# Side-chain recognition between a nanobody and a bacterial DNA base-flipping protein

Target, a bacterial DNA base-flipping protein: MSEVDNFRQRVFQILAAIPEGQVTTYGDVAKLAGSPRAARQVGGVLKKLPEGSTLPWYRVVNRHGEISLQGEDFKRQRQALLAEGIIFQKGKIDLLKYGWKL

Starting binder, a nanobody (VHH): QLQLVESGGGLVQPGGSLRLSCEASGFTVSDLFMAWYRQAPGKQRELVAFIIGEDSANYADSVKGRFTISRDNAKNTVYLQMNSLRPEDTAIYYCAKLEVEGRITVTFYWGKGTPVTVSS

Co-folded model of the target and the binder:
């Protein structure tokens, strides 16, 4: 399996492990996947998830606790996080409260 | 056929140590996400530690500094070294593998579990 495929598989497995009601960051996913400088590449992997995927891509936010997506993607991510009991304050998620403790 | 067999659990006093083993068959443990979860009575199963890639080990805050996950690729085995055990660590410990099919479906494969009791 190529190094690109290995990284993508690690990202998927990390996503699958994020508990409901918790979030992590693109940078943390990259670090956990063994490539700490690859936060943008994590974003690219998440954008390419096929329609119907049950992987919890919406549990990944930026380092400020903000949704970085726009338009309909922003709305979908926000709705999914609200449904899991996550509260936004001034457009931000409190990462100390909701951050994945791994 | 995929199989995970945990061993090494038991009764131990607070402050004691145990080493759990998870022997895998039907797949290789190298480079994959391999994890230890635990489930105390009446509680949800929770992630304790995982290892992914070459040697990226990660721990729940409640066990950091006390537990160490490792793997031996030659023996196809994952370990959890548990030191400074506390009564709160009492649980059934499960070895887990995640499989993601087609970027769509997530499947967890679990062992039968190995019970750990920490009490005076």

The site on the target combined a helical face, bearing Arg10, Phe12, Gln13, Ile14, Ala16, Ala17 and Leu32, with a loop from Pro50 to Leu55 and the C-terminal tail. In the starting design, CDR1 and CDR2 met the helices, CDR3 spanned helix and loop, and the framework lay against the tail. Residues are numbered sequentially along each chain, not by an antibody scheme.

All structures and binding effects were computed rather than measured. Each variant was made from, and compared with, the best design up to that point, called the reference.

## 1. Arginine in place of Phe50, threonine in place of Val106

With these mutations, the binder was predicted to fall far short of the starting design, which remained the reference. Phe50 of CDR2 had rested against the target's Leu32 and Leu102, and Val106 of CDR3 against its Ala16 and Leu55. The variant could not be placed reliably, so its contacts were unknown. A charge and a hydroxyl plausibly suited these nonpolar patches poorly, but their effects could not be separated.

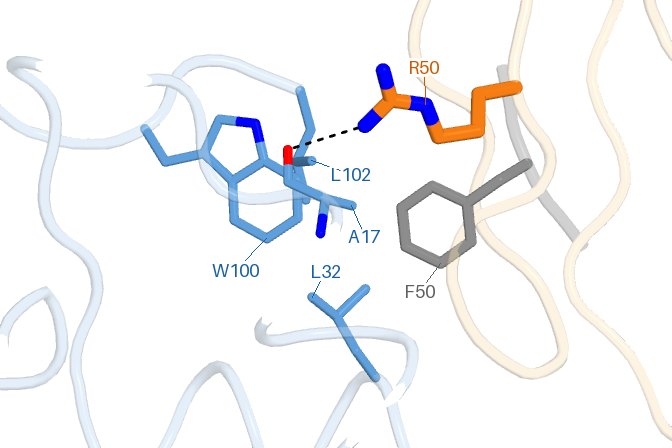
Arginine (orange) in place of binder Phe50 (gray), with target Ala17, Leu32, Trp100 and Leu102 (blue). These views use one predicted model apiece and draw its polar contacts as dashes; the discussion ignores those that don't recur across predictions.

## 2. Histidine in place of Leu98, serine in place of Ile104

Once these CDR3 mutations were made, the modelled interaction stayed about as strong, and neither was kept. His98 lay against the target's Gln13 and Ala16, as leucine had, hydrogen-bonded to both backbone and side chain of Gln13, and reached Ala17, which binder Phe33 no longer touched. Ser104 lost target Pro50 but retained the Ser53 contact and the backbone bonds to Thr54. A gain at one position may have masked a loss at the other.

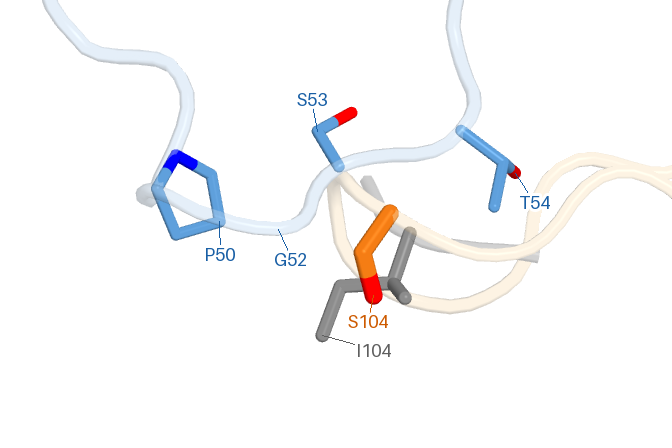
Serine in place of binder Ile104, with target Pro50, Gly52, Ser53 and Thr54.

## 3. Isoleucine in place of Ser56, arginine in place of Val100

This variant showed greatly reduced predicted binding and was discarded. Ser56 of CDR2 had only grazed the target's Leu32, whereas Val100 of CDR3 had nestled among its Phe12, Gln13 and Leu55. A long, charged arginine would probably fit that largely nonpolar niche badly, although the paired mutations and the lack of a dependable structure left the cause open.

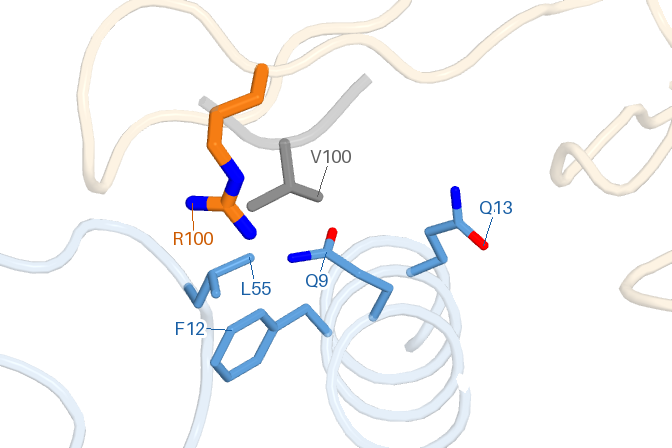
Arginine in place of binder Val100, with target Gln9, Phe12, Gln13 and Leu55.

## 4. Glycine in place of Arg103

This CDR3 mutation moved predicted binding up, and the variant became the reference. Arginine had leaned against the target's Phe12 and Pro50; glycine gave up those contacts and kept the backbone hydrogen bond to target Ser53. The contacts alone did not explain the gain. Glycine may have eased the loop's conformation, or removed a positive charge unwelcome near the target's Arg8 and Lys48.

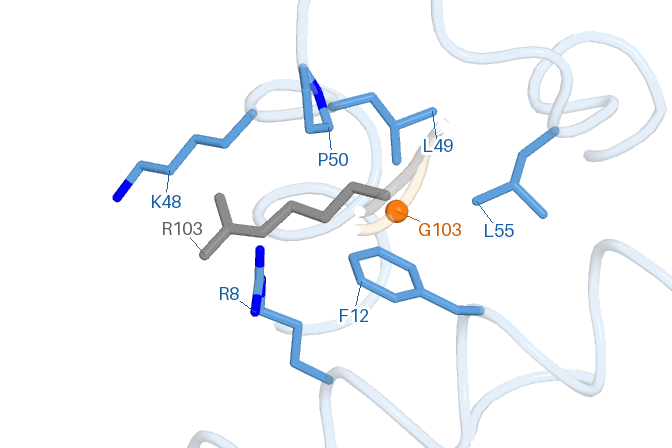
Glycine in place of binder Arg103, with target Arg8, Phe12, Lys48 and Pro50.

## 5. Proline in place of Val106

With proline here, the binder was predicted to perform like the reference, and valine was retained. Both residues touched the target's Ala16 and Leu55. The compact ring apparently supplied a similar nonpolar surface, and CDR3 seemed to tolerate its restriction of the backbone.

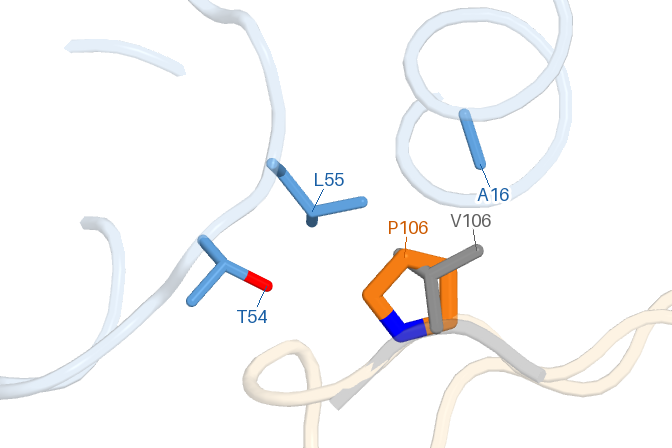
Proline in place of binder Val106, with target Ala16, Thr54 and Leu55.

## 6. Methionine in place of Leu98, leucine in place of Ile104

After these mutations, computed binding was essentially preserved, and the reference stood. Met98 covered the target's Gln13, Ala16 and Ala17, as leucine did in the reference. Leu104 kept the contacts with target Pro50 and Ser53 and the backbone bonds to Thr54, while adding Gly52. Both sites appeared to accept another nonpolar side chain of similar size.

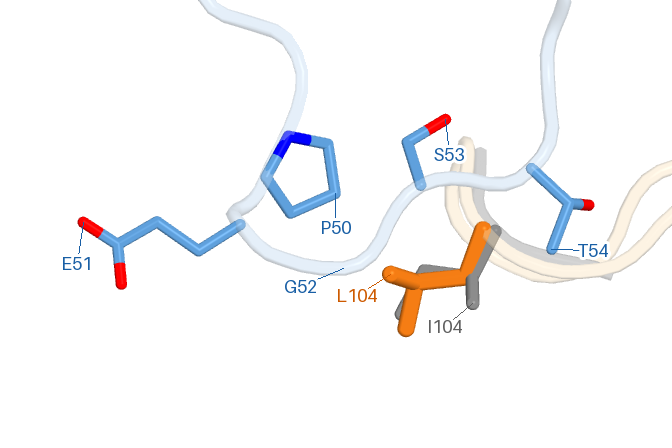
Leucine in place of binder Ile104, with the target loop from Pro50 to Thr54.

## 7. Aspartate in place of Gly53, asparagine in place of Glu54

This CDR2 variant showed improved predicted binding, and both mutations were carried forward. Neither original residue had engaged the target steadily. Asp53 now lay against target Arg10 and formed a salt bridge with it, while Asn54 brushed Arg10 and Ala33. Hydrogen bonds also appeared between binder Asn58 and the backbone of target Leu32, and between the backbone of binder Val100 and target Gln9.

In effect, the negative charge moved by one residue to where it could pair with arginine. That was a likely source of the gain, though this variant did not isolate it.

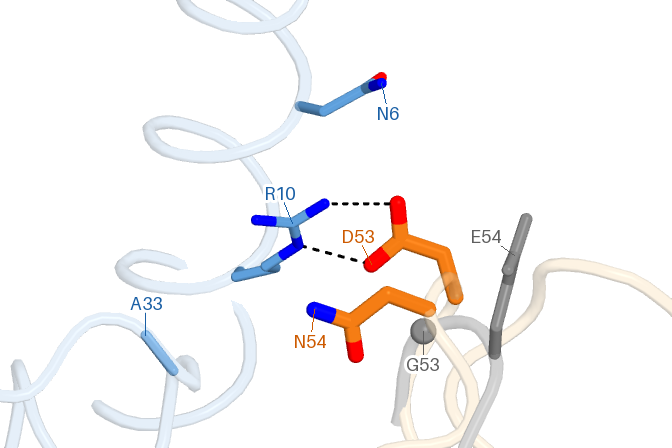
Aspartate and asparagine in place of binder Gly53 and Glu54, with target Asn6, Arg10 and Ala33.

## 8. Tyrosine in place of Asn58

Tyrosine at this CDR2 position brought predicted binding down and was not kept. Asn58 had touched the target's Leu32 and hydrogen-bonded to its backbone. Tyr58 touched both Lys31 and Leu32 of the target, and bonded instead to the Lys31 backbone. The short amide presumably matched this helix end better, despite the ring's wider reach.

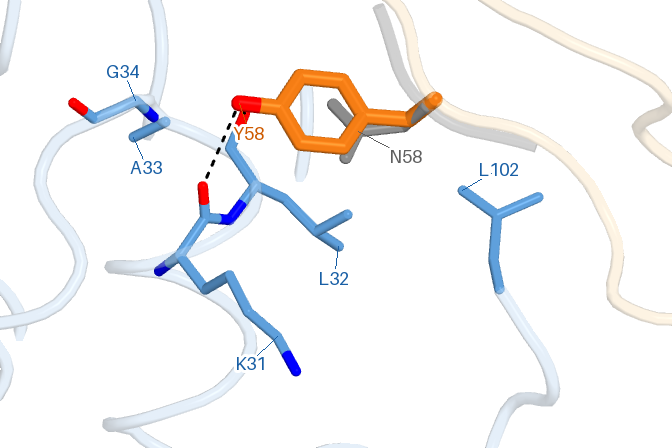
Tyrosine in place of binder Asn58, with target Lys31, Leu32, Ala33 and Leu102.

## 9. Serine in place of Asp53, tyrosine in place of Phe108

Carrying this pair, the binder was predicted to underperform the reference, which was retained. Neutral Ser53 could form no salt bridge and scarcely reached target Arg10. In CDR3, Tyr108 turned a glancing contact with target Ala16 into a hydrogen bond to its backbone. The simplest reading was that the new bond failed to repay the lost charge pair.

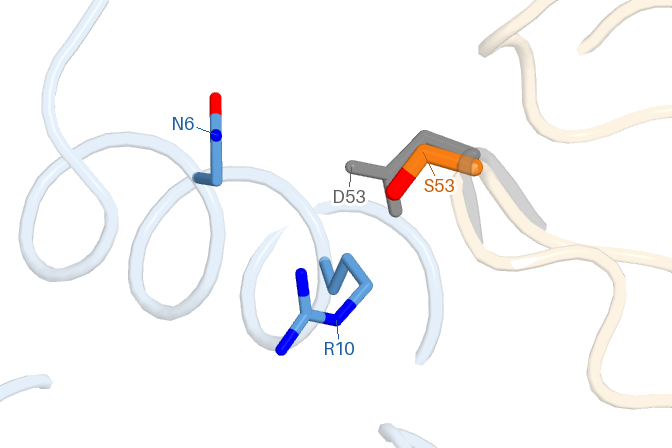
Serine in place of binder Asp53, with target Asn6 and Arg10.

## 10. Threonine in place of Ile52, tyrosine in place of Leu98

Once these mutations were made, the modelled interaction was weakened, and both were dropped. Ile52 of CDR2 had rested against the target's Arg10 and Ala33; the smaller, more polar threonine merely skimmed its Leu32. Tyr98 kept target Gln13 and Ala16 and added a backbone hydrogen bond to Gln13. Binder Phe33 gained contact with target Arg10, while binder Val100 lost its bond to target Gln9. Poorer filling at position 52, crowding at 98, or both could have been responsible.

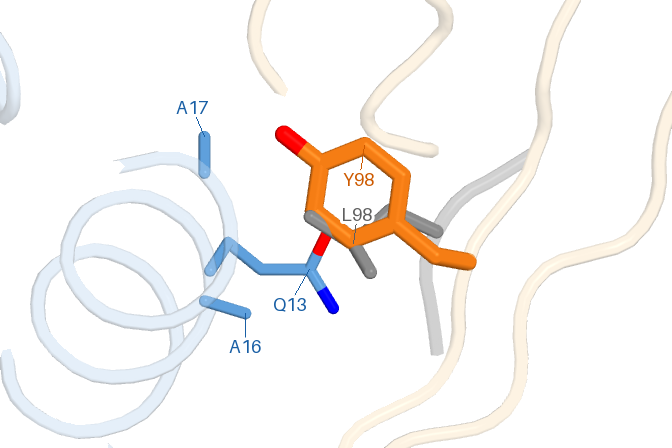
Tyrosine in place of binder Leu98, with target Gln13, Ala16 and Ala17.

## 11. Asparagine in place of Ile104

The asparagine variant showed reduced predicted binding, so isoleucine stayed. The backbone bonds to target Thr54 survived, but the contacts with target Pro50 and Ser53 disappeared. Side-chain contact with this loop therefore seemed to add to the backbone pairing. Serine, tolerated alongside a second mutation in variant 2, had at least kept the Ser53 contact.

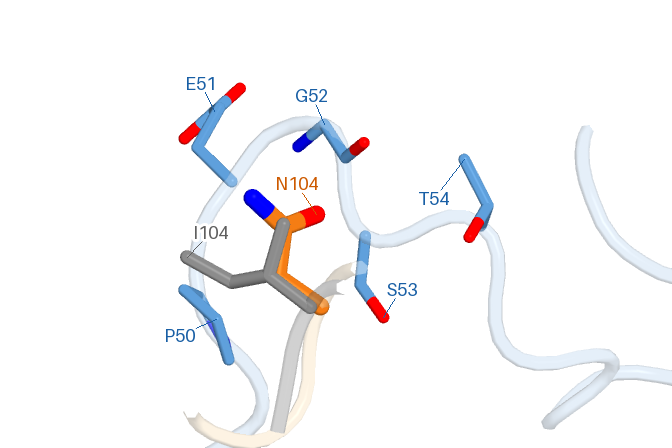
Asparagine in place of binder Ile104, with the target loop from Pro50 to Thr54.

## 12. Asparagine in place of Phe50, glycine in place of Asp53

These CDR2 mutations sent predicted binding far below the reference and were discarded. Phe50 had bridged the target's Ile14, Leu32 and Leu102, whereas asparagine only grazed Ile14 and Leu102. Gly53 lost the salt bridge to target Arg10, and binder Val100 its bond to target Gln9. Losing a hydrophobic cluster and a charge pair together probably explained the size of the fall.

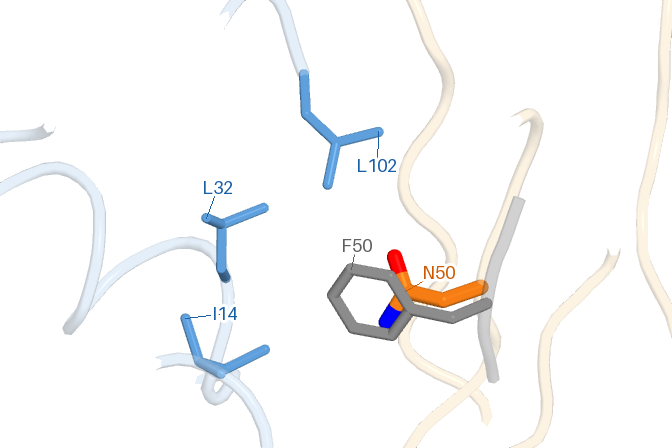
Asparagine in place of binder Phe50, with target Ile14, Leu32 and Leu102.

## 13. Serine in place of binder Leu32, leucine in place of Ile52

With this pair, the binder was predicted to outperform the reference, and replaced it. The binder's residue 32, in CDR1, made no lasting target contact in either form, and Leu52 met the target's Arg10 and Ala33 as isoleucine had. The new contacts lay elsewhere: binder Asn54 settled against target Arg10 and hydrogen-bonded to the Ala33 backbone, and binder Leu98 reached target Ala17. This suggested a subtle reseating of the loops, which either mutation could have caused.

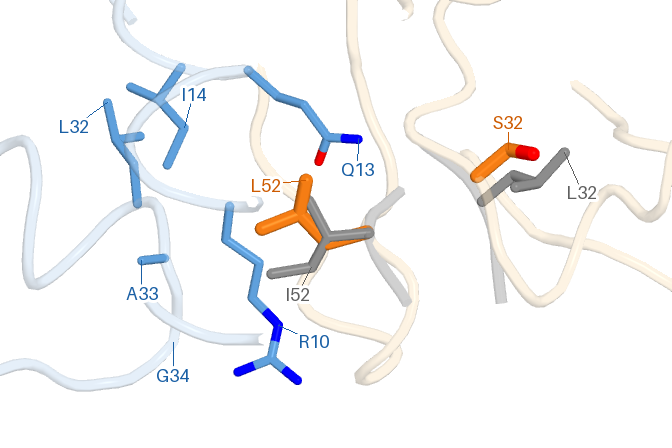
Serine and leucine in place of binder Leu32 and Ile52, with target Arg10, Gln13, Ile14, Leu32 and Ala33.

## 14. Glycine in place of Asp53, histidine in place of Leu98

After these mutations, the computed interaction was weaker, and the reference stood. Gly53 lost hold of target Arg10. His98 kept the target's Gln13, Ala16 and Ala17 and bonded to the Gln13 backbone, but binder Val100 lost its contact with Gln13. Since histidine had been tolerated in variant 2, the missing salt bridge was the likelier cause, though neither variant tested histidine alone.

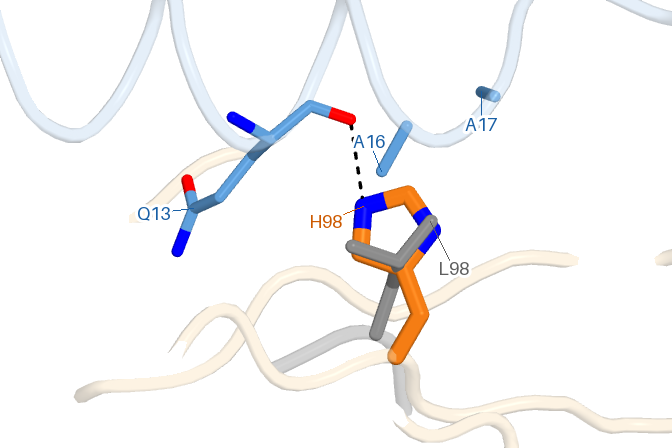
Histidine in place of binder Leu98, with target Gln13, Ala16 and Ala17.

## 15. Tyrosine in place of Leu98

This variant showed sharply reduced predicted binding and was set aside. Tyr98 gained a backbone hydrogen bond to target Gln13 and still touched Gln13 and Ala16, but lost Ala17. Binder Phe33 acquired contacts with the target's Gln9 and Arg10. Here the loss belonged to tyrosine alone, whose large ring may have disturbed the binder's seating on the helix.

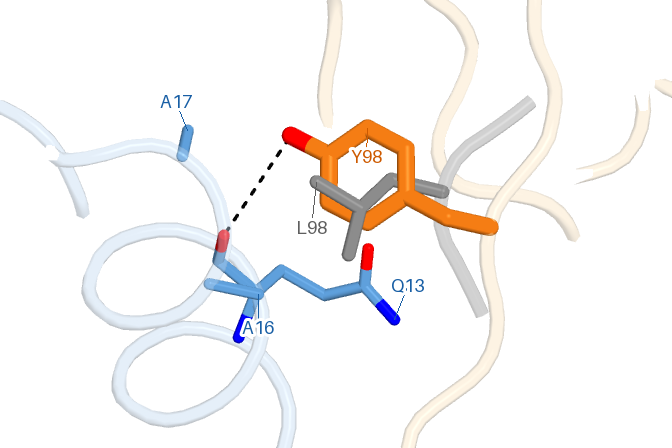
Tyrosine in place of binder Leu98, beside target Gln13, Ala16 and Ala17.

## 16. Arginine in place of Phe33

Arginine at this CDR1 position took predicted binding far down and was not kept. Phenylalanine had lain against target Gln13; arginine touched both Gln13 and Gln9. However, binder Leu98 lost target Ala17, and binder Val100 lost its bond to target Gln9 and its contact with Gln13. Phe33 thus appeared to help hold CDR3 against the helix.

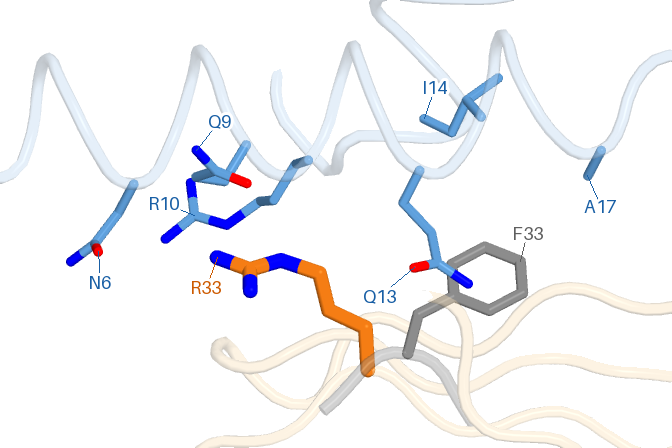
Arginine in place of binder Phe33, with target Gln9, Arg10, Gln13 and Ala17.

## 17. Histidine in place of Phe33

With histidine here, the binder was predicted to perform far worse than the reference, and phenylalanine stayed. His33 touched the target's Arg10 as well as Gln13, yet binder Leu98 again lost target Ala17, and binder Val100 its bond to target Gln9. A smaller, more polar ring seemed unable to give the same support.

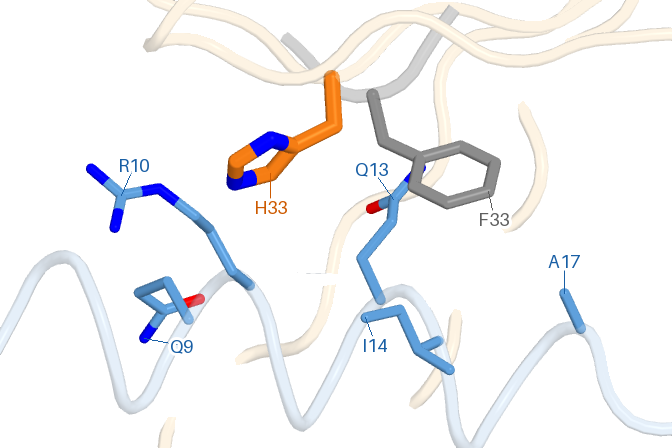
Histidine in place of binder Phe33, with target Gln9, Arg10, Gln13 and Ala17.

## The highest-ranked design

Variant 13 ranked best overall, with a confidently modelled interface and predicted binding far better than at the start. It carried serine in place of binder Leu32, leucine in place of Ile52, aspartate in place of Gly53, asparagine in place of Glu54 and glycine in place of Arg103.

Its sequence: QLQLVESGGGLVQPGGSLRLSCEASGFTVSDSFMAWYRQAPGKQRELVAFILDNDSANYADSVKGRFTISRDNAKNTVYLQMNSLRPEDTAIYYCAKLEVEGGITVTFYWGKGTPVTVSS

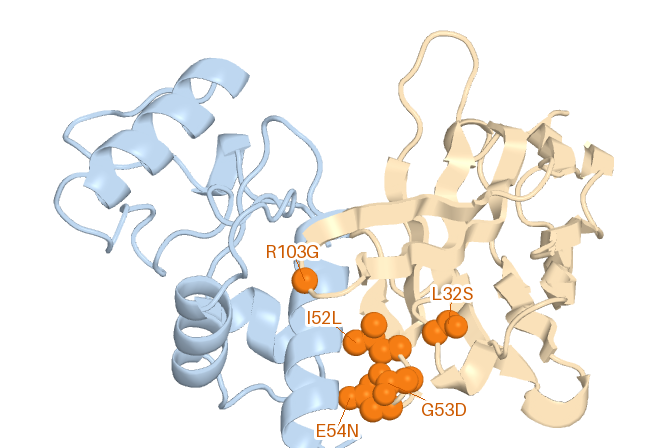
The final complex, with the target pale blue, the binder pale orange and the side chains that differ from the start as orange spheres.

## What this target wants from a binder

The predictions favored a nonpolar core: binder Phe50 against the target's Ile14, Leu32 and Leu102, and binder Phe33 against its Gln13. In CDR3 they favored leucine or a similar side chain at 98 over target Ala16 and Ala17, valine at 100 beside target Phe12 and Leu55, isoleucine or leucine at 104 along the target loop, and compact valine or proline at 106.

Around that core they favored aspartate at 53 to pair with target Arg10, leucine at 52 (tested only with serine at 32), and asparagines at 54 and 58 to bond to the target backbone at Ala33 and Leu32. Glycine was preferred to arginine at 103. The backbones of binder residues 103, 104 and 61 bonded to the target's Ser53, Thr54 and Lys101, respectively, and binder Leu47 met its Trp100 and Leu102, although these framework positions were never varied.

The predictions disfavored arginine or histidine at 33, tyrosine at 58 or 98, and asparagine at 104. On the evidence of paired mutations only, they also disfavored polar or charged residues at 50, arginine at 100, and loss of the aspartate at 53. An added contact or hydrogen bond was no assurance of better predicted binding, especially when neighboring residues lost theirs.